# Design review: a minibinder against a thioesterase-like protein

The starting design was an 82-residue minibinder that laid one strand and two helices against its target, a thioesterase-like protein from Gammaproteobacteria. All structures and binding outcomes here were computed, and none was measured in an assay.

Target: MSVQLSKTTLIKTRISVEPEWVDYNGHMNLAFYVLAFDKSTDTFYDQLGIGLDYRAEQDSSMFTLGINVDYLREVFQGDELLITTQLLEVDKKRLRYIHQMYQGDAEQPVAVNECLAIHVNMSSRKSEPFPAVTQLRIDEAMAAHQHLAQPASAGRLLGKKL

Starting design: QSRFPKHHLSHQMPPSGDFDGMLERAQQFAKQLLELLKKNNSGGSFSSSATDKLRAAFMRMFIRVDDFEKLLKDDDDFLKRH

This is the structural model for those sequences.
Amino acid sequence: MSVQLSKTTLIKTRISVEPEWVDYNGHMNLAFYVLAFDKSTDTFYDQLGIGLDYRAEQDSSMFTLGINVDYLREVFQGDELLITTQLLEVDKKRLRYIHQMYQGDAEQPVAVNECLAIHVNMSSRKSEPFPAVTQLRIDEAMAAHQHLAQPASAGRLLGKKL
Amino acid sequence: QSRFPKHHLSHQMPPSGDFDGMLERAQQFAKQLLELLKKNNSGGSFSSSATDKLRAAFMRMFIRVDDFEKLLKDDDDFLKRH
């Protein structure tokens, strides 16, 4: 692992609410919450070594099988968002993880996004296990996250364990 | 109570064994999110250019490839069929 993940440190993404993301009242439109979470997924995948560089090098990528989003509070143009990402469960070809979005110094999230994703070989167009080096990196992240408290909303994505 | 009605979005794809099935489902999800955009936009609208960019971004969420936007431009009939 080139980056040491602390036992208590989640992967973090910082985003400002952009002018084009808000309606005329200055509230962020619900579709853009999803876009903001997706930017956090990119950061998360990059940290795990399974992002766009991985796609270019290994001809493989992560496909999203499902999402759940809970919208809890509005945010406004110019708000600074912190999105944390926690790996919840992994197996040989799938990841389940959860994003929590915070505004400012708030203790409670303004939105929560749980994701289930699967590793796909782009040449074969089929799901397949992670390569061994990639799996090792993912397992290290899981070990770093396994002791963290899980959000109360975790596990609602069809309720299925991997 | 909150001025902001709490809301929940859920989308799950059935397990898929093929790439074309995943593309079709990504298109359906992008349509779903674009309808959410329109439904929750309080009297404003986004330009057709911004809507197209959002559609492409939403489809990319399900298939993370840097050439996904090229796929959309090079096979417009594929998207219309699905």
């Amino acid at each position: 692992m080139s980056v040491q993940l602390s036992k208590t440190t989640l992967i973090k993404t910082r985003i400002s609410v952009e002018p084009e993301w808000v309606d005329y009242n200055g509230h962020m439109n619900l579709a853009f919450y999803v876009l903001a979470f997706d930017k956090s997924t990119d950061t998360f995948y990059d940290q795990l070594g399974i992002g766009l560089d991985y796609r270019a090098e290994q001809d493989s990528s992560m496909f999203t099988l499902g999402i759940n989003v809970d919208y809890l509070r509005e945010v406004f143009q110019g708000d600074e968002l912190l999105i944390t990402t926690q790996l919840l469960e992994v197996d040989k070809k799938r990841l389940r993880y959860i994003h929590q979005m915070y505004q400012g110094d708030a203790e409670q999230p303004v939105a929560v996004n749980e994701c289930l994703a699967i590793h796909v070989n782009m040449s074969s167009r089929k799901s397949e296990p992670f390569p061994a080096v990639t799996q090792l990196r993912i397992d290290e992240a899981m070990a770093a996250h396994q002791h963290l408290a899980q959000p109360a909303s975790a596990g609602r994505l069809l309720g299925k364990k991997l | 109570q909150s001025r902001f009605p709490k809301h929940h979005l859920s989308h799950q794809m059935p397990p898929s064994g093929d790439f074309d099935g995943m593309l079709e489902r990504a298109q359906q999800f992008a349509k779903q999110l674009l309808e959410l955009l329109k439904k929750n936009n309080s009297g404003g609208s986004f330009s057709s250019s911004a809507t197209d960019k959002l559609r492409a971004a939403f489809m990319r969420m399900f298939i993370r490839v840097d050439d996904f936007e090229k796929l959309l431009k090079d096979d417009d009939d594929f998207l219309k069929r699905h």

Target residues are labelled as such, and all others belong to the binder. The backbone from His7 to Met13 paired with the target strand spanning Leu65 to Tyr71. Helices 1 and 2 covered a hydrophobic patch around target Ala31, while Arg60 and Arg64 formed salt bridges with target Asp38 and Asp42.

## 1. H11V + I63L

His11, in the strand, shared a backbone hydrogen bond with target Ile67, and Ile63, in helix 2, rested against target Phe63. The pair was predicted to be beneficial, and this variant became the working design.

Val11 and Leu63 kept those contacts. Valine's preference for strands may have helped, but neither change was tested alone.

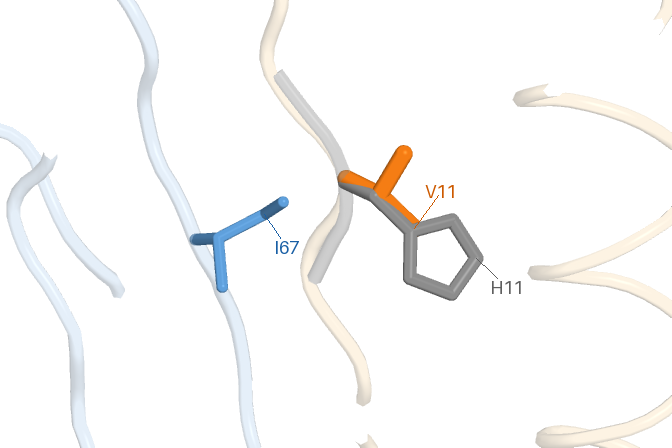
H11V beside target Ile67, with the old side chain gray, the new one orange and target residues blue. In every panel, a dashed line is a polar contact in that particular model; a bond that most other predictions lack is treated as absent in the text.

## 2. L54F + F78Q

Leu54, in helix 2, touched target Ala31 and Phe32, while Phe78, in helix 4, met target Arg125. The predicted effect was neutral, so the working design stood.

Phe54 retained only target Phe32, and Gln78 had no stable partner. This suggested that position 54 tolerated another hydrophobe and that the Phe78 contact was dispensable.

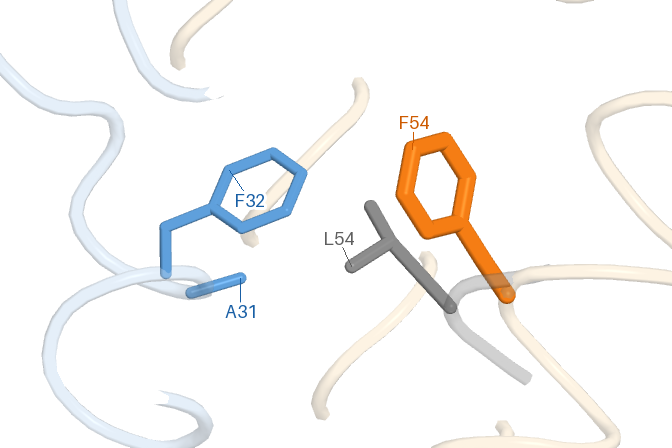
L54F with target Ala31 and Phe32.

## 3. L63N

Leu63 lay against target Phe63. Asparagine in its place was predicted to be deleterious.

Asn63 still reached that ring and added a hydrogen bond to target Arg55, but neighbouring Phe62 lost its packing against target Thr64. The new bond probably did not repay the loss of a nonpolar partner for the ring.

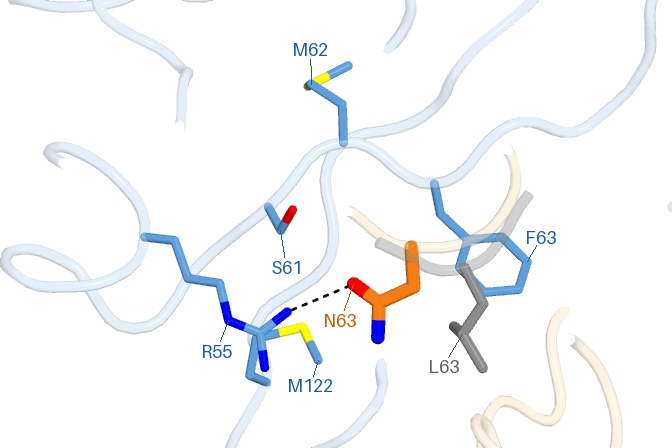
L63N among target Arg55, Phe63 and Met122.

## 4. K6L + F62D

Lys6, just before the strand, touched target Leu72. Phe62, in helix 2, contacted target Thr64 and Ile67 and bonded to the former's backbone. Together the changes were predicted to be strongly deleterious.

The binder could not be placed reliably. Burying a carboxylate where a phenyl ring had been was a plausible cause, although K6L could have contributed.

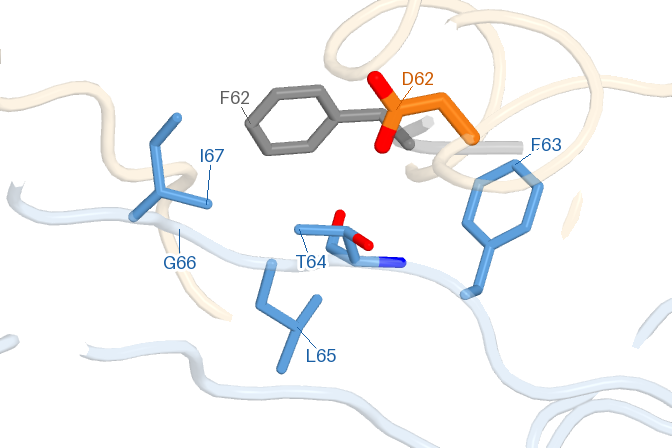
The F62D site near target Thr64 and Ile67.

## 5. M61G

Met61, in helix 2, nestled among target Val34, Asp38 and Ile67, with a backbone hydrogen bond to target Thr64. Removing its side chain was predicted to be deleterious.

Gly61 only grazed target Asp38 and Thr64, and the binder shifted. Glycine likely left a cavity and may also have loosened the helix.

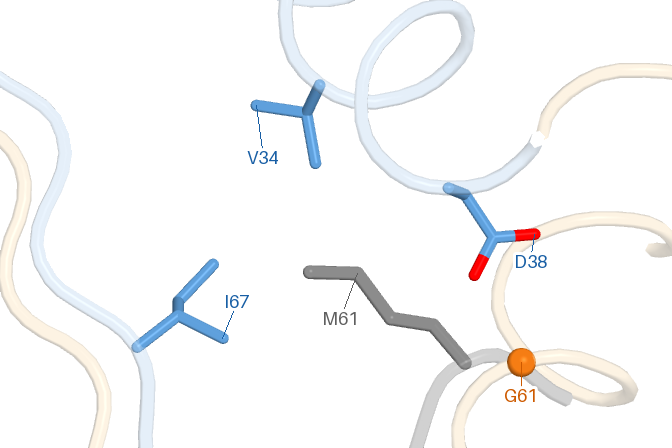
M61G with target Val34, Asp38 and Ile67.

## 6. R64K

Arg64, just after helix 2, paired with target Asp38 and Asp42 and leaned on target Thr41 and Tyr45. Lysine was predicted to be neutral and was not adopted.

Lys64 preserved both salt bridges and the contact with target Tyr45, suggesting that either long, positive side chain could serve.

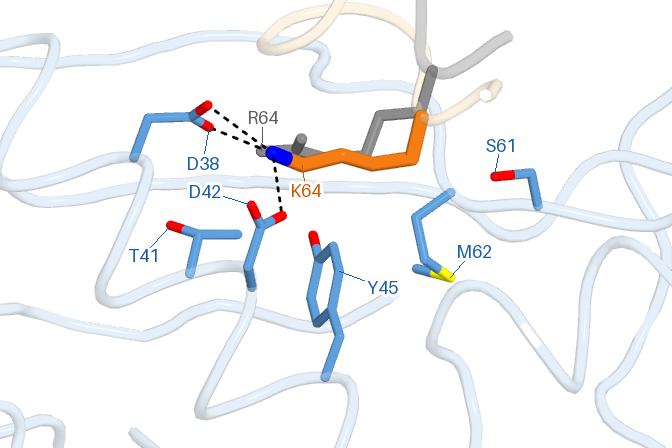
R64K facing target Asp38, Asp42 and Tyr45.

## 7. L63I + R64M

Leu63 covered target Phe63, and Arg64 engaged the two target aspartates. This combination was predicted to be deleterious.

Ile63 made no lasting contact, Met64 merely brushed target Arg55, Ser61 and Met62, and Phe62 lost its backbone bond to target Thor64. The missing charge was a likely cause, though the two changes could not be separated.

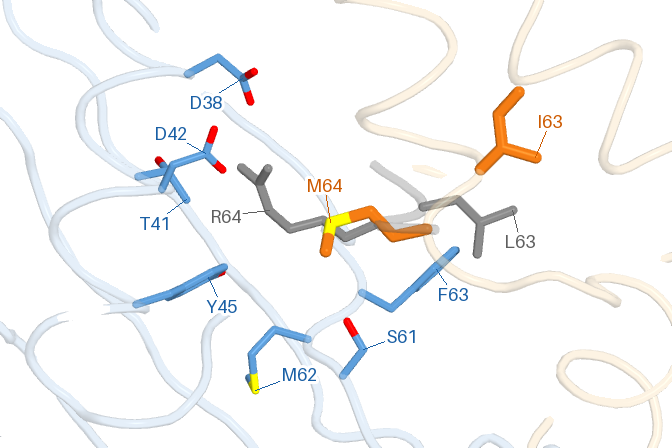
L63I + R64M near target Asp38, Asp42 and Phe63.

## 8. R64Y

Besides forming salt bridges, Arg64 bonded through its backbone to target Ser61. The prediction for tyrosine was deleterious.

Tyr64 kept that bond and lay against target Asp42, Tyr45, Gly51 and Leu52. Aromatic packing apparently could not replace charge pairing at this acidic site.

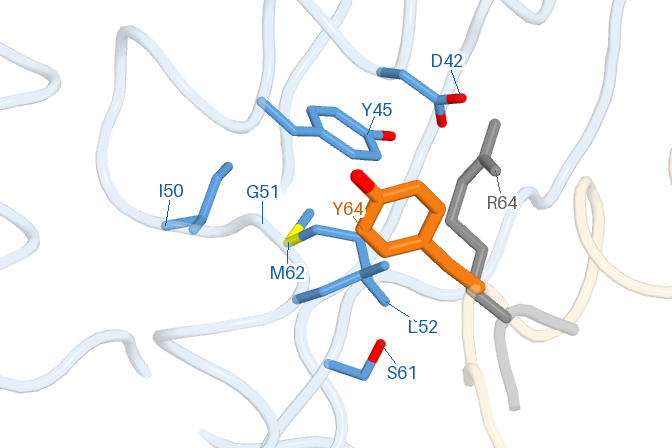
R64Y beside target Asp42, Tyr45 and Leu52.

## 9. H8Y + R60P

His8, in the strand, touched target Asn68 and hydrogen-bonded to target Asp70 and Arg156. Arg60, in helix 2, bridged to target Asp38 and Asp42. A strongly deleterious effect was predicted.

No dependable binding arrangement emerged. Proline removed a charge and probably disrupted the helix, but tyrosine may also have upset the polar contacts at position 8.

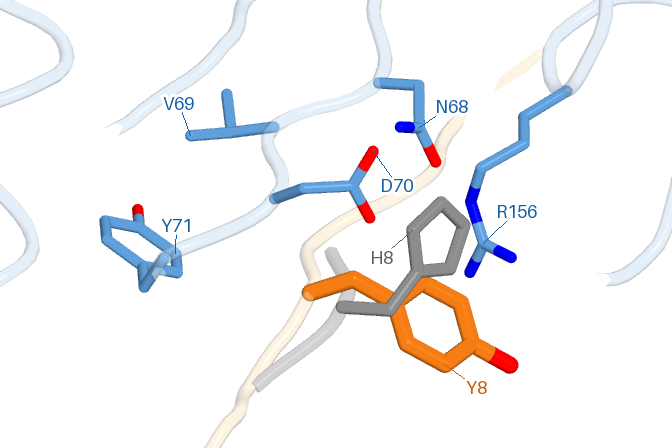
The H8Y site with target Asn68, Asp70 and Arg156.

## 10. V11P

Val11 paired its backbone with that of target Ile67. Proline here was predicted to be deleterious.

Pro11 still touched that residue but lost the hydrogen bond, and the backbone bonds from His7 and Met13 to the target strand also disappeared. Proline lacks an amide hydrogen and restricts the backbone, which likely frayed the pairing.

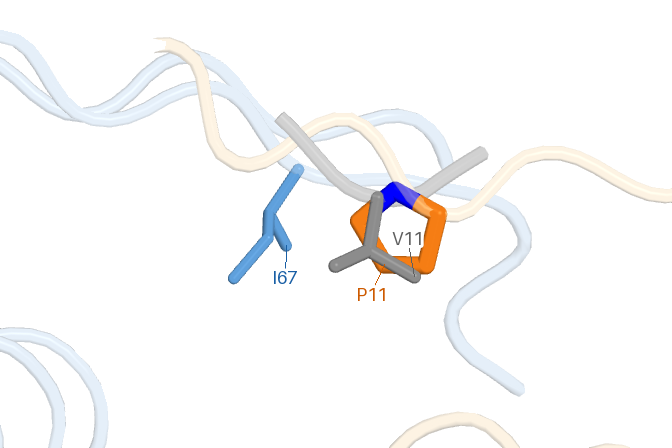
V11P opposite target Ile67.

## 11. L54Q

Leu54 sat on target Ala31 and Phe32. The change to glutamine was predicted to be deleterious.

Gln54 touched only target Phe32. The tolerated Phe54 had done likewise, so polarity seemed a better explanation than the lost contact.

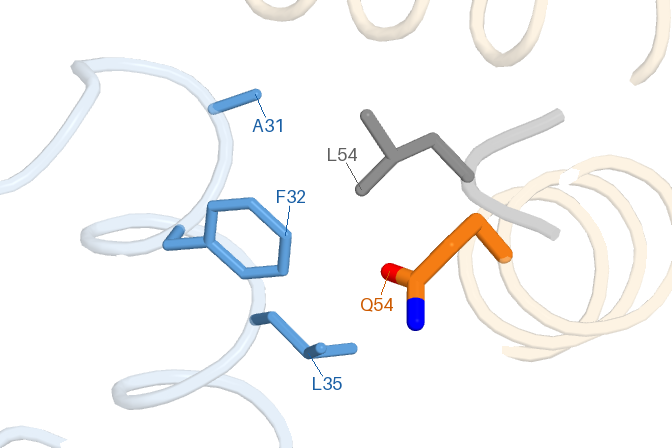
L54Q near target Ala31, Phe32 and Leu35.

## 12. R64Y + R81Y

Arg64 held the target's aspartate pair, whereas Arg81, in helix 4, had no consistent target contact. The variant was predicted to be deleterious.

Tyr64 again traded salt bridges for packing, and Tyr81 found no steady partner. Given variant 8, R64Y probably accounted for the decline.

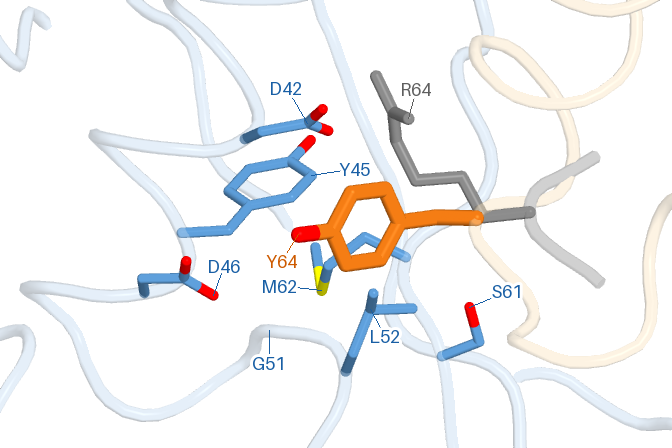
R64Y among target Asp42, Tyr45, Gly51 and Leu52.

## 13. R64M + V65T

Arg64 paired with target Asp38 and Asp42, while its loop neighbour Val65 scarcely reached target Met122. Changing both was predicted to be deleterious.

Met64 rested on target Tyr45, and Thr65 contacted target Met122 and hydrogen-bonded to target Arg55. New salt bridges formed elsewhere, but these gains apparently did not offset losing those of Arg64 and the backbone bond from Phe62 to target Thr64.

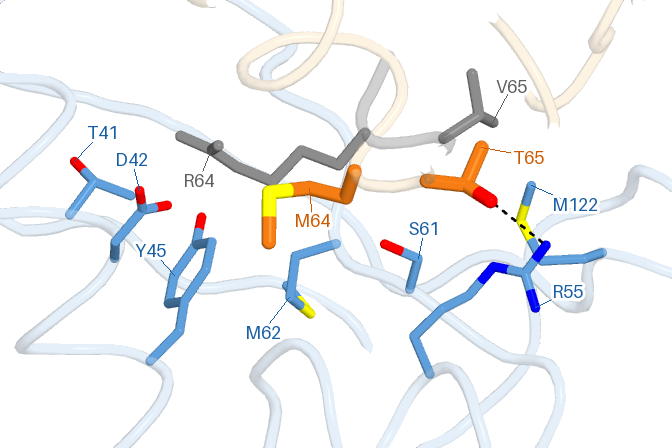
R64M + V65T with target Tyr45, Arg55 and Met122.

## 14. L37M

Leu37, in helix 1, contacted target Leu30 and Ala31. Methionine was predicted to be neutral, and leucine stayed.

Met37 lay across target Asn29, Ala31 and Phe32 and made a backbone hydrogen bond to the asparagine, while Leu54 lost target Ala31. The flexible side chain seemed to redistribute packing without improving it.

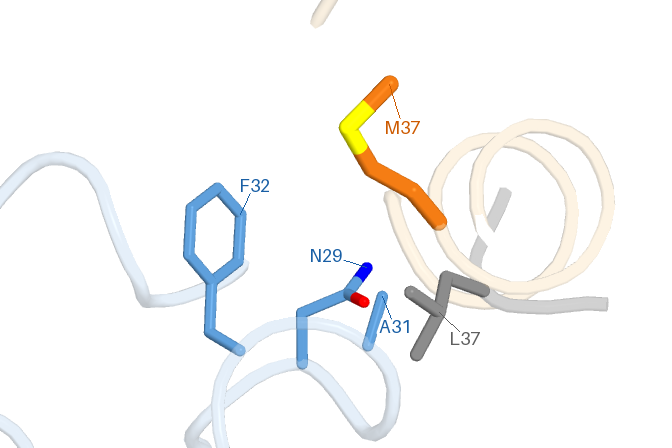
L37M near target Asn29, Ala31 and Phe32, with the old binder overlaid on the new pose.

## 15. L54R

Leu54 faced the nonpolar side chains of target Ala31 and Phe32. Arginine was predicted to be strongly deleterious.

The modelled complex was too uncertain for contacts to be read. A bulky charge probably suited this patch even less than glutamine had, since burying it costs more hydration.

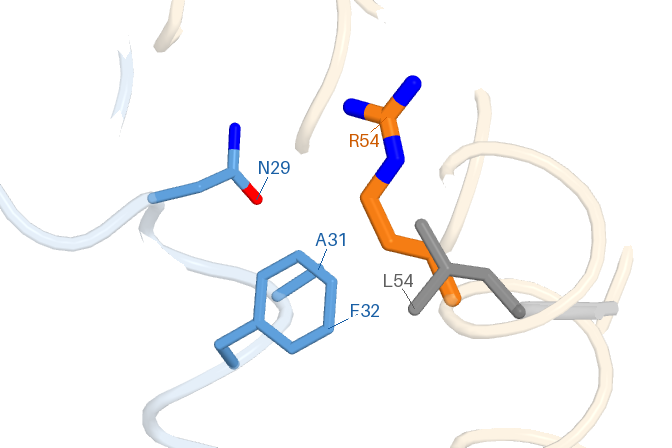
The L54R site beside target Asn29, Ala31 and Phe32.

## 16. H7K

His7, at the start of the strand, touched target Leu30 and Tyr71 and paired with the latter's backbone. Lysine was predicted to be strongly beneficial and entered the working design.

Lys7 made the same contacts. Elsewhere, Phe19 gained target Leu65, Leu54 lost target Phe32, and Asp75 lost a salt bridge to target Arg125. These differences did not explain so large a gain.

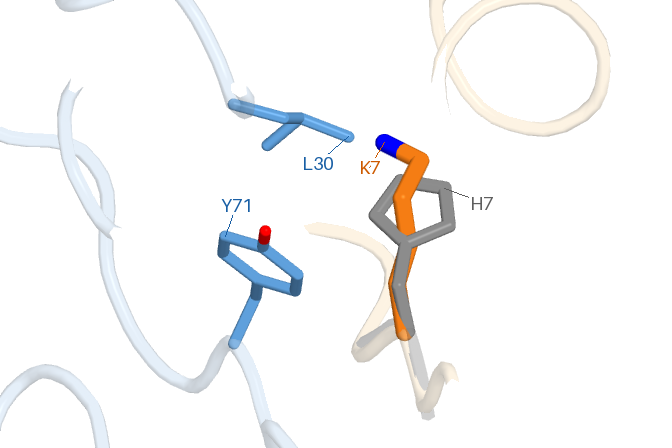
H7K against target Leu30 and Tyr71.

## 17. Q12R

Gln12, in the strand, leaned on target Leu157. The predicted effect of arginine was neutral, and it was not carried forward.

Arg12 kept the same contact, and its charge apparently found no useful partner.

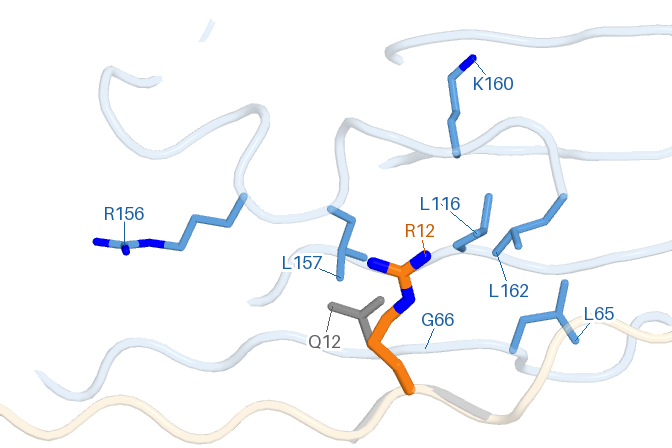
Q12R near target Gly66, Arg156 and Leu157.

## The final design and what the target wants

The best design was variant 16, carrying H7K + H11V + I63L, and its predicted binding was far better than that of the start.

Final design: QSRFPKKHLSVQMPPSGDFDGMLERAQQFAKQLLELLKKNNSGGSFSSSATDKLRAAFMRMFLRVDDFEKLLKDDDDFLKRH

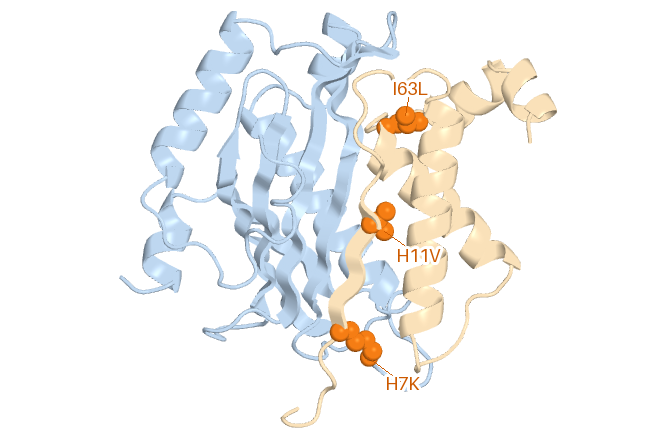
The final complex, with the target pale blue, the binder pale orange and the side chains of H7K + H11V + I63L as orange spheres.

The predictions favored unbroken backbone pairing along target Leu65 to Tyr71, with lysine at binder position 7. Val11 and Leu63 were favored as a pair. They also favored a positive side chain at position 64, either arginine or lysine, joining Arg60 at target Asp38 and Asp42.

Hydrophobic side chains carried much of the remaining modelled interface: leucine or phenylalanine at 54 and leucine or methionine at 37 around target Ala31 and Phe32, Met61 between target Val34 and Ile67, and Leu63 on target Phe63. Phe4, Phe19 and Met22 also packed against the target but were never varied, while His8, Arg60 and Phe62 were changed only alongside other residues.

The predictions disfavored proline at 11, glycine at 61, the polar replacements tried at 54 and 63, and loss of the charge at 64, even when new contacts appeared in exchange.